# A nanobody against a bacterial carbohydrate-binding domain-containing protein

A loop tryptophan, touched by two loops of the starting nanobody, was the most distinctive residue of this site on a carbohydrate-binding domain-containing protein from Pseudomonadota. All structures and binding effects described here were computed, and none was measured.

Target sequence: MKILLTSLSLGAALTLGAADANAAEVIAIEQTDQAPLSDGRCGSEEWKLATKIELPAQVAVYLMHDRNSLFVCAKGKAEDYTVIDLYIEDAETGHFHNLHASAQLGQRLRTDKEWSETKFWELEDWSGFWVPYAGNEETEEGVRTKFLEGSHREIQVLRKKFVGNSWKMMIEVSGVHHEGKYGAQFIYPDNAVDIDESTWGTFSFSNSKSVRD

Starting nanobody: QVQLVESGGGSVQAGGSLRLSCVASGDTISTYAMGWFRQAPGKEREGVAALNTIGGGTYYADSVKGRFTVSLDNAKNTVYLQMNSLKPEDTALYYCAAIPAGRFGGSSDEFYRYWGQGTQVTVSA

Modelled complex:
């Protein structure tokens, strides 16, 4: 992988460059003093200094955190029905968690060799922004679900959900248009696979989890 | 700002039913996702049920699935929790909570911004 992981240098964007073959991929997540407004949009003033990951097709992922939560927002183009999937290892159990946000919110768990079925709306220690279905539409590629608005997608994960001040994580953004076709998907880190956490990134928080009491 | 007021609590024998109401004022309830939480003495508050008021997505804790049903009456600006086949373990102070629409907080009370005062449910053996 040729992507040089950003350090804390600017917080304006991830720096991409030639990677040392022995360097660990670490993504420092920018801290915010104010949790973002839950409006389902990236690119407002509150996301200005978030850590940014550039993906193809003018898709971007913004990350920031406070003492209690990780905030993630995927930004697609106006015509996209952007879907975000987070894959996170629970370092305490070794299990993999998938947190899915589209017009439906769901989660999956991998405790053994297989991912569970998706449990829609059964969210534990996370929240997502979604938009209502608006029926179906016919396209040259068949029938697809129509949404009222879905070019941005926002997830909030409570830091208490997983142990540690850094998480092994993989990010997938899908449901976007690329080169005239709907349904493209992009993965960060590049070449990551959802069954092998050694291919994932290490996303680090800049401070300890909040202390209750 | 929305204000939430629960009612319908009381005492009931095991196997009985109760219906809790959560009336919203100051705002339209359908602009929120709604949750029901409970706290028994000496225990942490836990999520019981939640409703996406747009599109109808629901969450139920495993301990209440099949027994409890959440529903919405937009005309009365009210969300209900129908509790059937009640058990002594259901004894708790029950809270209604809300988060702005477009989000869904599931079982985690940390996402809910607006809270009612609670209504007591007591289930005798």
């Amino acid at each position: 992988m040729k992507i040089l992981l950003t350090s804390l240098s600017l917080g304006a964007a991830l720096t991409l460059g030639a990677a040392d073959a022995n360097a660990a991929e670490v993504i420092a997540i920018e801290q915010t003093d104010q949790a973002p407004l839950s409006d389902g949009r990236c690119g407002s003033e509150e996301w200005k200094l978030a850590t940014k990951i550039e993906l193809p097709a003018q898709v971007a992922v913004y990350l920031m955190h406070d003492r209690n939560s990780l905030f993630v927002c995927a930004k697609g183009k106006a015509e996209d029905y952007t879907v975000i999937d987070l894959y996170i290892e629970d370092a305490e159990t070794g299990h993999f968690h998938n947190l899915h946000a589209s017009a439906q919110l769901g989660q999956r768990l991998r405790t053994d060799k297989e991912w569970s079925e998706t449990k829609f709306w059964e969210l534990e220690d996370w929240s997502g922004f979604w938009v209502p279905y608006a029926g179906n539409e016919e396209t040259e590629e068949g029938v697809r679900t129509k949404f009222l608005e879905g070019s941005h997608r926002e997830i909030q994960v409570l830091r208490k959900k997983f142990v540690g001040n850094s998480w092994k994580m993989m990010i997938e953004v899908s449901g976007v248009h690329h080169e005239g076709k709907y349904g493209a998907q992009f993965i960060y880190p590049d070449n990551a696979v959802d069954i092998d956490e050694s291919t994932w990134g290490t996303f680090s928080f800049s401070n300890s989890k909040s202390v209750r009491d | 700002q929305v204000q939430l007021v629960e009612s319908g609590g009381g005492s009931v024998q095991a196997g009985g039913s109760l219906r809790l109401s959560c009336v919203a004022s100051g705002d339209t309830i359908s602009t929120y996702a709604m949750g029901w939480f409970r706290q028994a003495p000496g225990k942490e508050r836990e999520g019981v049920a939640a409703l996406n008021t747009i599109g109808g997505g629901t969450y139920y804790a495993d301990s209440v699935k099949g027994r409890f049903t959440v529903s919405l009456d937009n005309a009365k600006n009210t969300v209900y929790l129908q509790m059937n086949s009640l058990k002594p373990e259901d004894t708790a102070l029950y809270y209604c909570a809300a988060i702005p629409a477009g989000r869904f907080g599931g079982s985690s009370d940390e996402f809910y911004r607006y809270w009612g005062q609670g209504t007591q449910v007591t289930v005798s053996a």

Numbering ran sequentially along each chain, not by an antibody scheme. The tryptophan, target W130, met the binder's CDR2 and CDR3 loops, and CDR3 also lay along the target strand from W126 to F129. Every replacement was in the nanobody, and each mutant was built on the current lead, the best design up to that point.

## 1. Position 104

Replacing F with Y at position 104 left the ranking about the same, and the starting design remained the current lead. Both rings rested against target W121 and L123. Tyrosine also reached target L105 and W130 and hydrogen-bonded to the W121 backbone, but these additions brought no evident benefit.

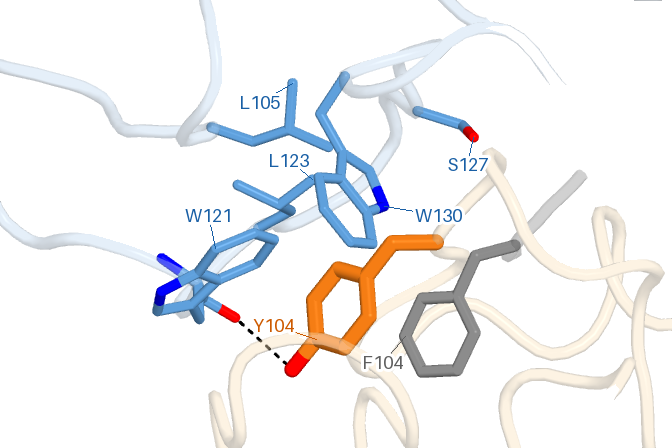
F to Y at position 104, with the old side chain gray, the new one orange, and target L105, W121, L123 and W130 blue. These views use one predicted model apiece and draw its polar contacts as dashes; some don't hold up in repeat predictions, and the text doesn't count them.

## 2. Positions 57, 102 and 108

With G to S at position 57, G to E at 102 and S to T at 108, the mutant ranked lower and was dropped. Binder S57 gained a hydrogen bond to target W121, and E102 met target F129. Binder T108 kept a bond to the backbone of target D125 but lost the one to its side chain, a loss that may have outweighed the gains.

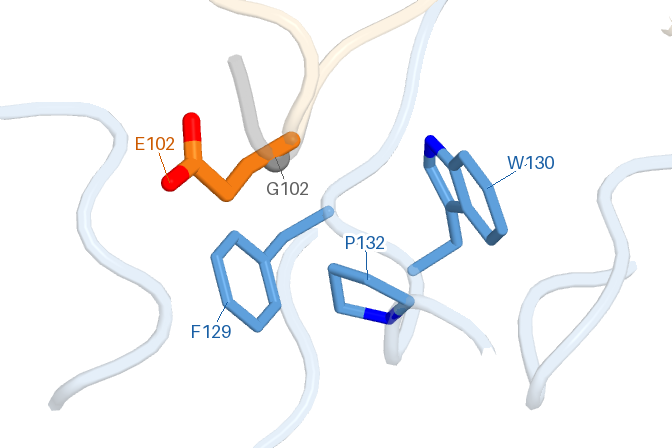
G to E at position 102, beside target F129, W130 and P132.

## 3. Position 110

E to F at position 110 strengthened the modelled interaction, and this mutant became the current lead. Glutamate had touched target L158 and formed a salt bridge with target K160. Phenylalanine gave up the bridge and lay against target N68 and L158, suggesting that covering the leucine with a nonpolar ring was worth more than the charge pair.

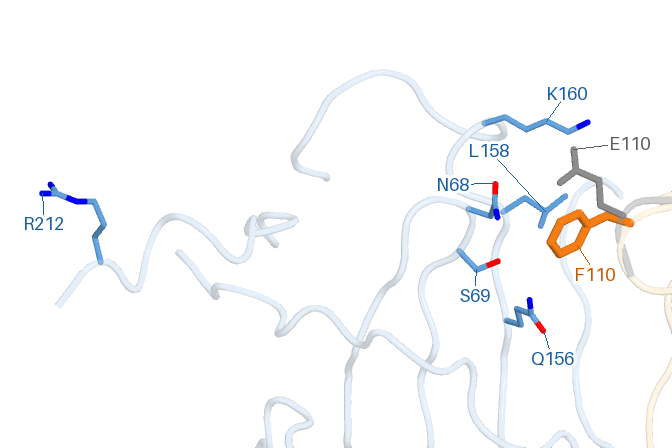
E to F at position 110, near target N68, L158 and K160.

## 4. Positions 54, 57 and 102

I to L at position 54, G to K at 57 and G to L at 102 were together predicted to be very damaging and were discarded. Binder residue 54 shifted from target W130 to P132, while K57 met target W121 and L102 met target F129 and P132. Elsewhere, binder N52, S107 and S108 lost contacts, perhaps because both loops had shifted.

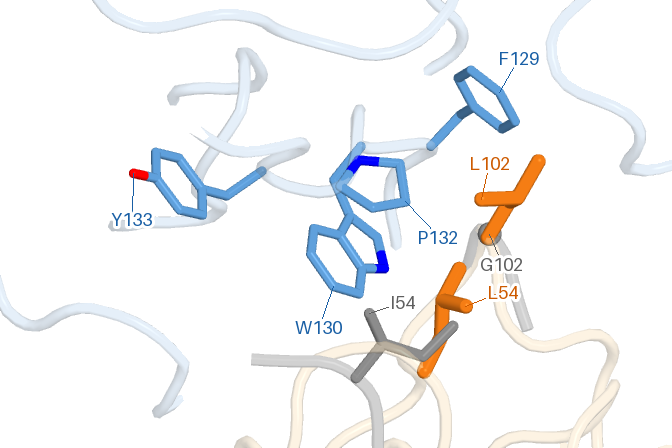
G to L at position 102 and I to L at 54, with target F129, W130 and P132.

## 5. Positions 52, 107 and 110

Combining N to I at position 52, S to N at 107 and F to S at 110 made the modelled interaction much weaker, so the current lead stood. Binder I52 still touched target W121 and W130. However, N107 lost serine's hydrogen bonds to the target L123 backbone, and the small S110 only grazed target L158. Either loss could have contributed.

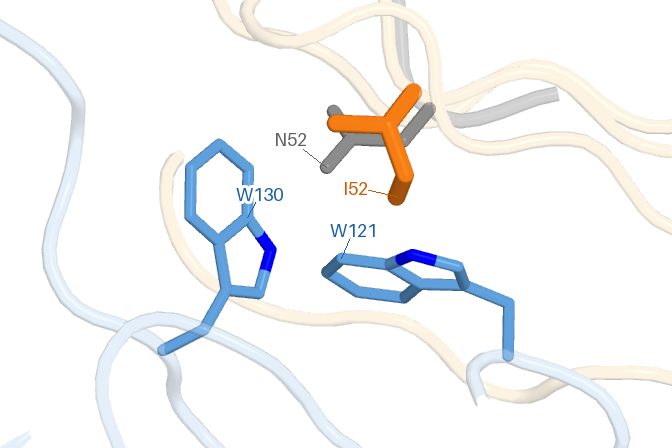
N to I at position 52, beside target W121 and W130.

## 6. Positions 59, 103 and 110

The mutant with Y to H at position 59, R to S at 103 and F to M at 110 was far inferior by the score and was set aside. Binder H59 and M110 kept their predecessors' partners, whereas the short S103 held target S38 but no longer reached S127 or F129. Binder K65 also lost its salt bridge to target E122, and S107 its bonds to target L123.

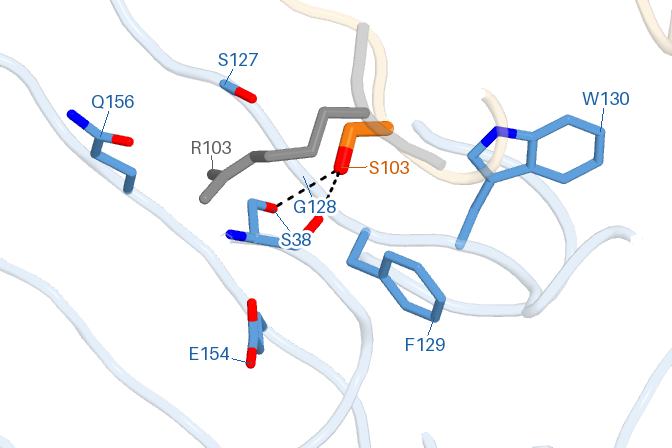
R to S at position 103, with target S38, S127 and F129.

## 7. Positions 52, 106 and 111

After N to L at position 52, G to D at 106 and F to H at 111, the nanobody was far less likely to bind, by the model, and was not kept. It could not be placed reliably, so its contacts were unknown. Binder F111 had covered target D125, W126, S127, Q156 and L158, a patch that the more polar histidine may have suited poorly.

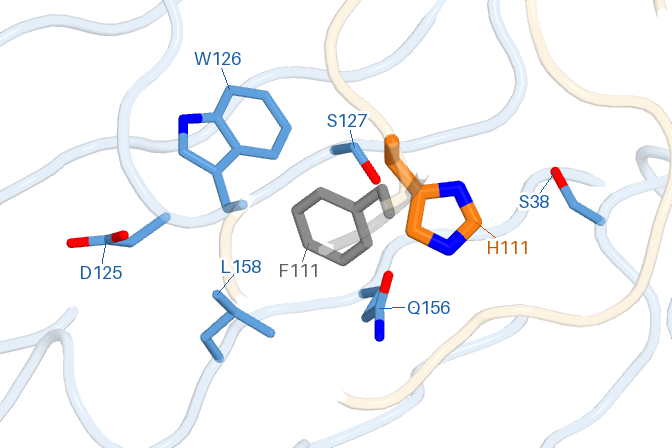
F to H at position 111, with target D125, W126, S127, Q156 and L158.

## 8. Position 102

On its own, G to L at position 102 was predicted to be tolerated, ranking about level with the current lead without displacing it. The main-chain hydrogen bond to target W130 survived, and leucine added contact with target F129. The position apparently had room for a side chain.

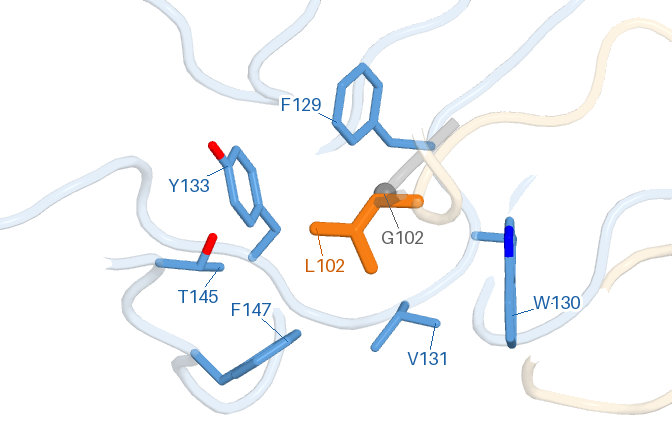
G to L at position 102, near target F129 and W130.

## 9. Positions 57, 58 and 110

G to I at position 57, T to A at 58 and F to E at 110 sent the ranking far lower, and none was retained. Binder I57 met target W121, but A58 had no lasting partner, and N52 and S107 lost contacts. Glutamate kept target L158 while losing N68, and undoing the earlier gain probably explained part of the fall.

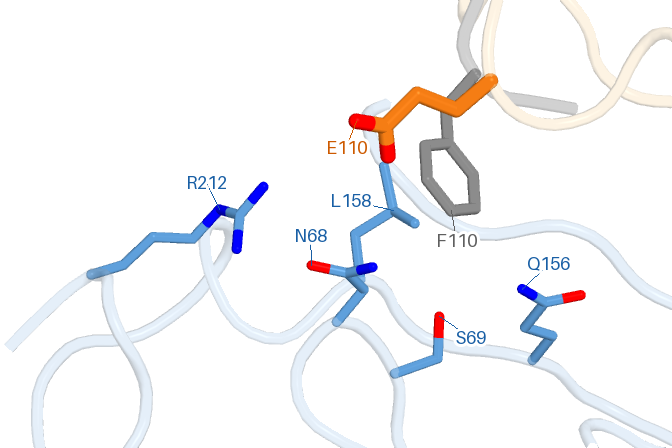
F to E at position 110, beside target N68 and L158.

## 10. Positions 58, 59 and 108

With T to Y at position 58, Y to M at 59 and S to R at 108, the modelled interaction weakened, leaving the current lead in place. Binder Y58 only brushed target W121, and M59 kept target E122. Binder R108 traded hydrogen bonds for a salt bridge with target D125, but sat near target K160, which may have repelled it. Binder S107 also lost its main-chain bond to target L123.

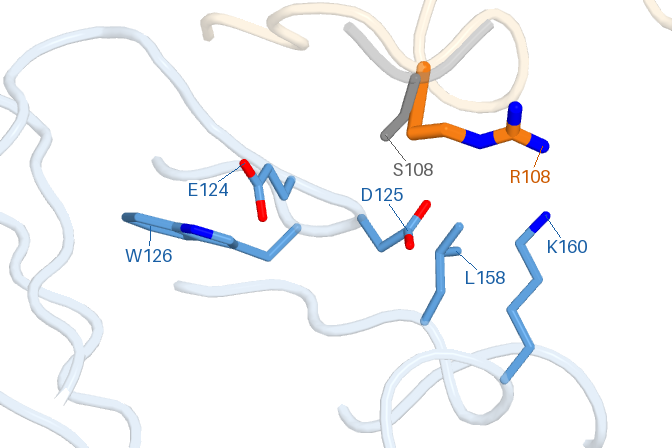
S to R at position 108, with target D125 and K160.

## 11. Positions 103, 104 and 107

A mutant carrying R to D at position 103, F to S at 104 and S to T at 107 ranked far lower and was discarded. No dependable arrangement of the complex emerged. Reversing the charge at 103 and removing the ring that had met target W121 and L123 were both plausible causes.

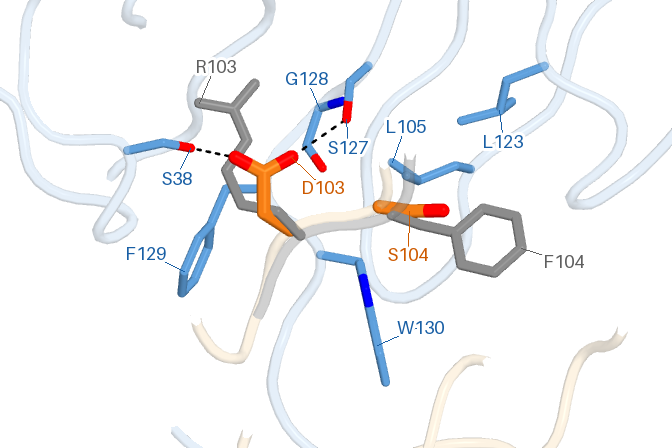
R to D at position 103 and F to S at 104, with target S38, L123, S127 and F129.

## 12. Positions 55, 59 and 102

G to I at position 55, Y to M at 59 and G to L at 102 were jointly predicted to be advantageous, and all entered the current lead. Where glycine had made no lasting contact, binder I55 lay against target W121 and W130. Binder M59 kept target E122, L102 met target F129 and P132, and the A101 backbone gained a bond to target W130. Nonpolar cover for the two tryptophans was a plausible explanation, although I55 was never tested alone.

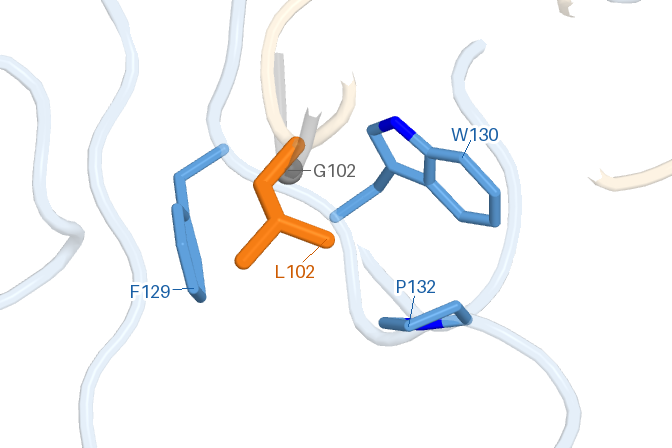
G to L at position 102, beside target F129, W130 and P132.

## 13. Positions 59, 103 and 108

M to L at position 59, R to T at 103 and S to D at 108 greatly weakened the modelled interaction and were not adopted. Binder L59 lost target E122. Binder T103 kept target S38 but lacked arginine's hydrogen bond to target S127 and salt bridge with E154. Binder D108 put a negative charge beside target D125, probably turning attraction into repulsion.

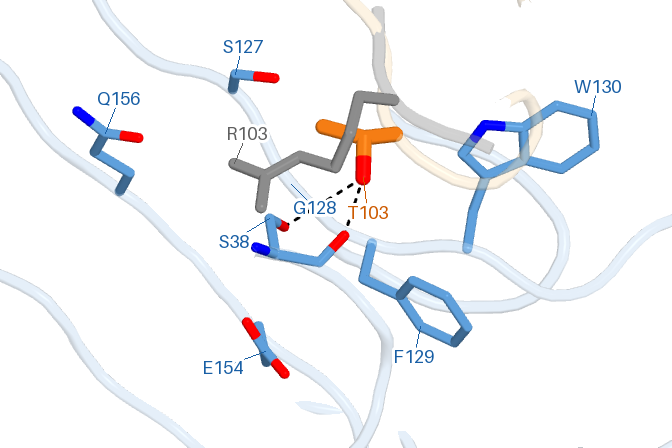
R to T at position 103, with target S38, S127, F129 and E154.

## 14. Positions 104, 106 and 108

F to S at position 104, G to D at 106 and S to A at 108 made binding far less likely, by the model, and the current lead was retained. The mutant's placement was too uncertain to assign contacts. It lacked both the ring that had met target W121 and L123 and the hydroxyl that had bonded to target D125, which may have mattered.

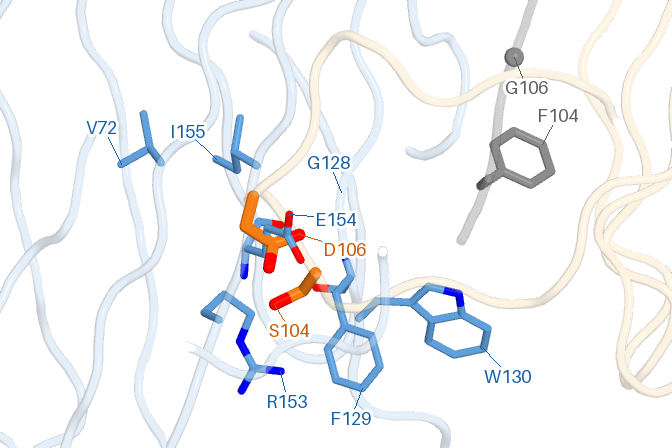
F to S at position 104 and G to D at 106, laid onto the earlier design's pose, with target G128, F129, W130 and E154.

## 15. Positions 31, 54 and 102

The mutant with T to N at position 31, I to L at 54 and L to Y at 102 was superior by the score and became the current lead. Binder residue 31, in CDR1, had no stable partner before or after, and residue 54 stayed on target W130. Binder Y102 kept target F129 and P132 and added a backbone hydrogen bond to W130. Its ring may have suited that nonpolar patch, but its contribution was not isolated.

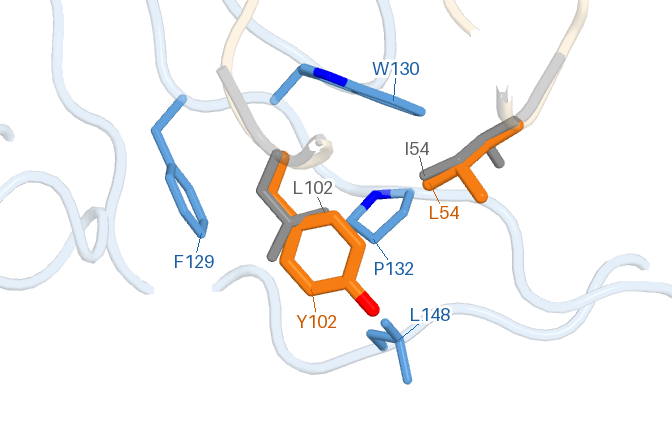
L to Y at position 102 and I to L at 54, with target F129, W130 and P132.

## 16. Position 104

F to L at position 104 was predicted to be severely damaging and was rejected. Phenylalanine had rested on target W121 and L123, whereas this mutant could not be positioned with confidence. Because tyrosine had been tolerated, the site appeared to need an aromatic ring beyond simple hydrophobicity.

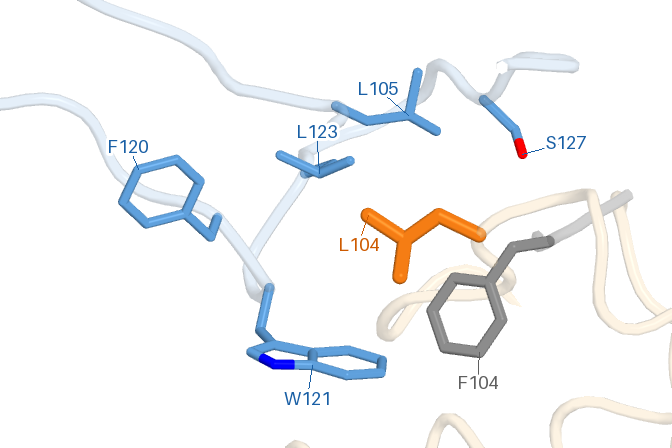
F to L at position 104, near target L105, W121 and L123.

## 17. Positions 58, 104 and 113

T to Y at position 58, F to V at 104 and R to Q at 113 gave a mutant that ranked far below the current lead. Binder Y58 met target W121, and residue 113 lost a glancing contact with target S38. Binder V104 still touched target W121 and L123, but binder N52 lost both tryptophans. The missing ring may again have contributed.

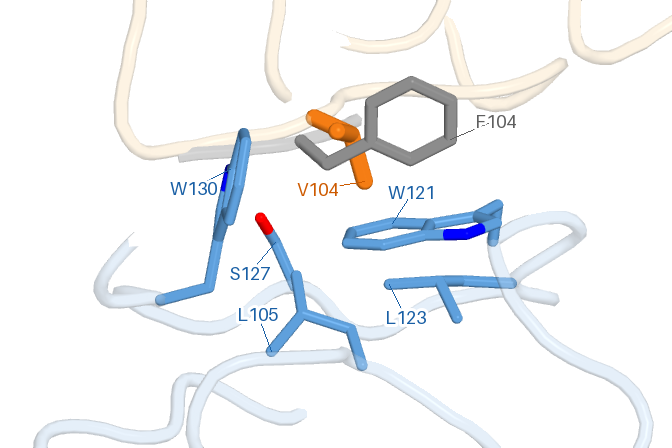
F to V at position 104, with target W121, L123 and S127.

## The final design and the target's preferences

Mutant 15 was the best overall and ranked far higher than the start. It carried the new residues N31, L54, I55, M59, Y102 and F110.

Final nanobody: QVQLVESGGGSVQAGGSLRLSCVASGDTISNYAMGWFRQAPGKEREGVAALNTLIGGTMYADSVKGRFTVSLDNAKNTVYLQMNSLKPEDTALYYCAAIPAYRFGGSSDFFYRYWGQGTQVTVSA

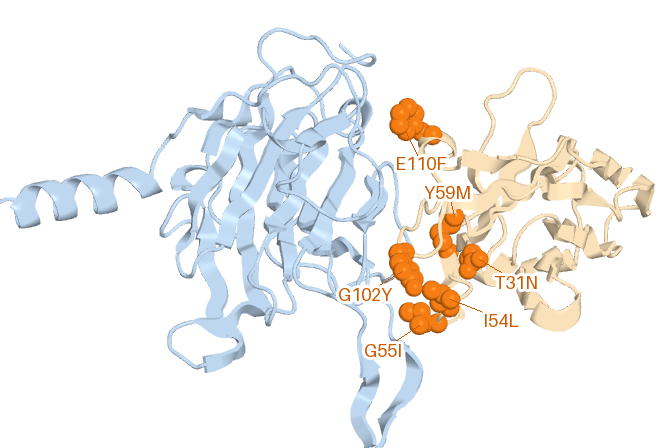
The final complex, with the target pale blue, the binder pale orange and the side chains that differ from the start as orange spheres.

The predictions favored an aromatic-rich CDR3: F or Y at 104 against target W121 and L123, and F at 110 against target N68 and L158. Single replacements supported these choices, while the rest were inferred from combined replacements and contacts. Also favored were binder Y102 over target F129 and P132, binder F111 across the strands bearing target W126 and L158, and aliphatic side chains at CDR2 positions 54 and 55 beside target W130.

Among polar contacts, the model preferred a long, positive R103 reaching target S127 and E154, and small serines at 107 and 108 hydrogen-bonding to target L123 and D125. It argued against removing the ring at 104, 110 or 111, shortening R103, or placing either charge at 108, near target D125 and K160.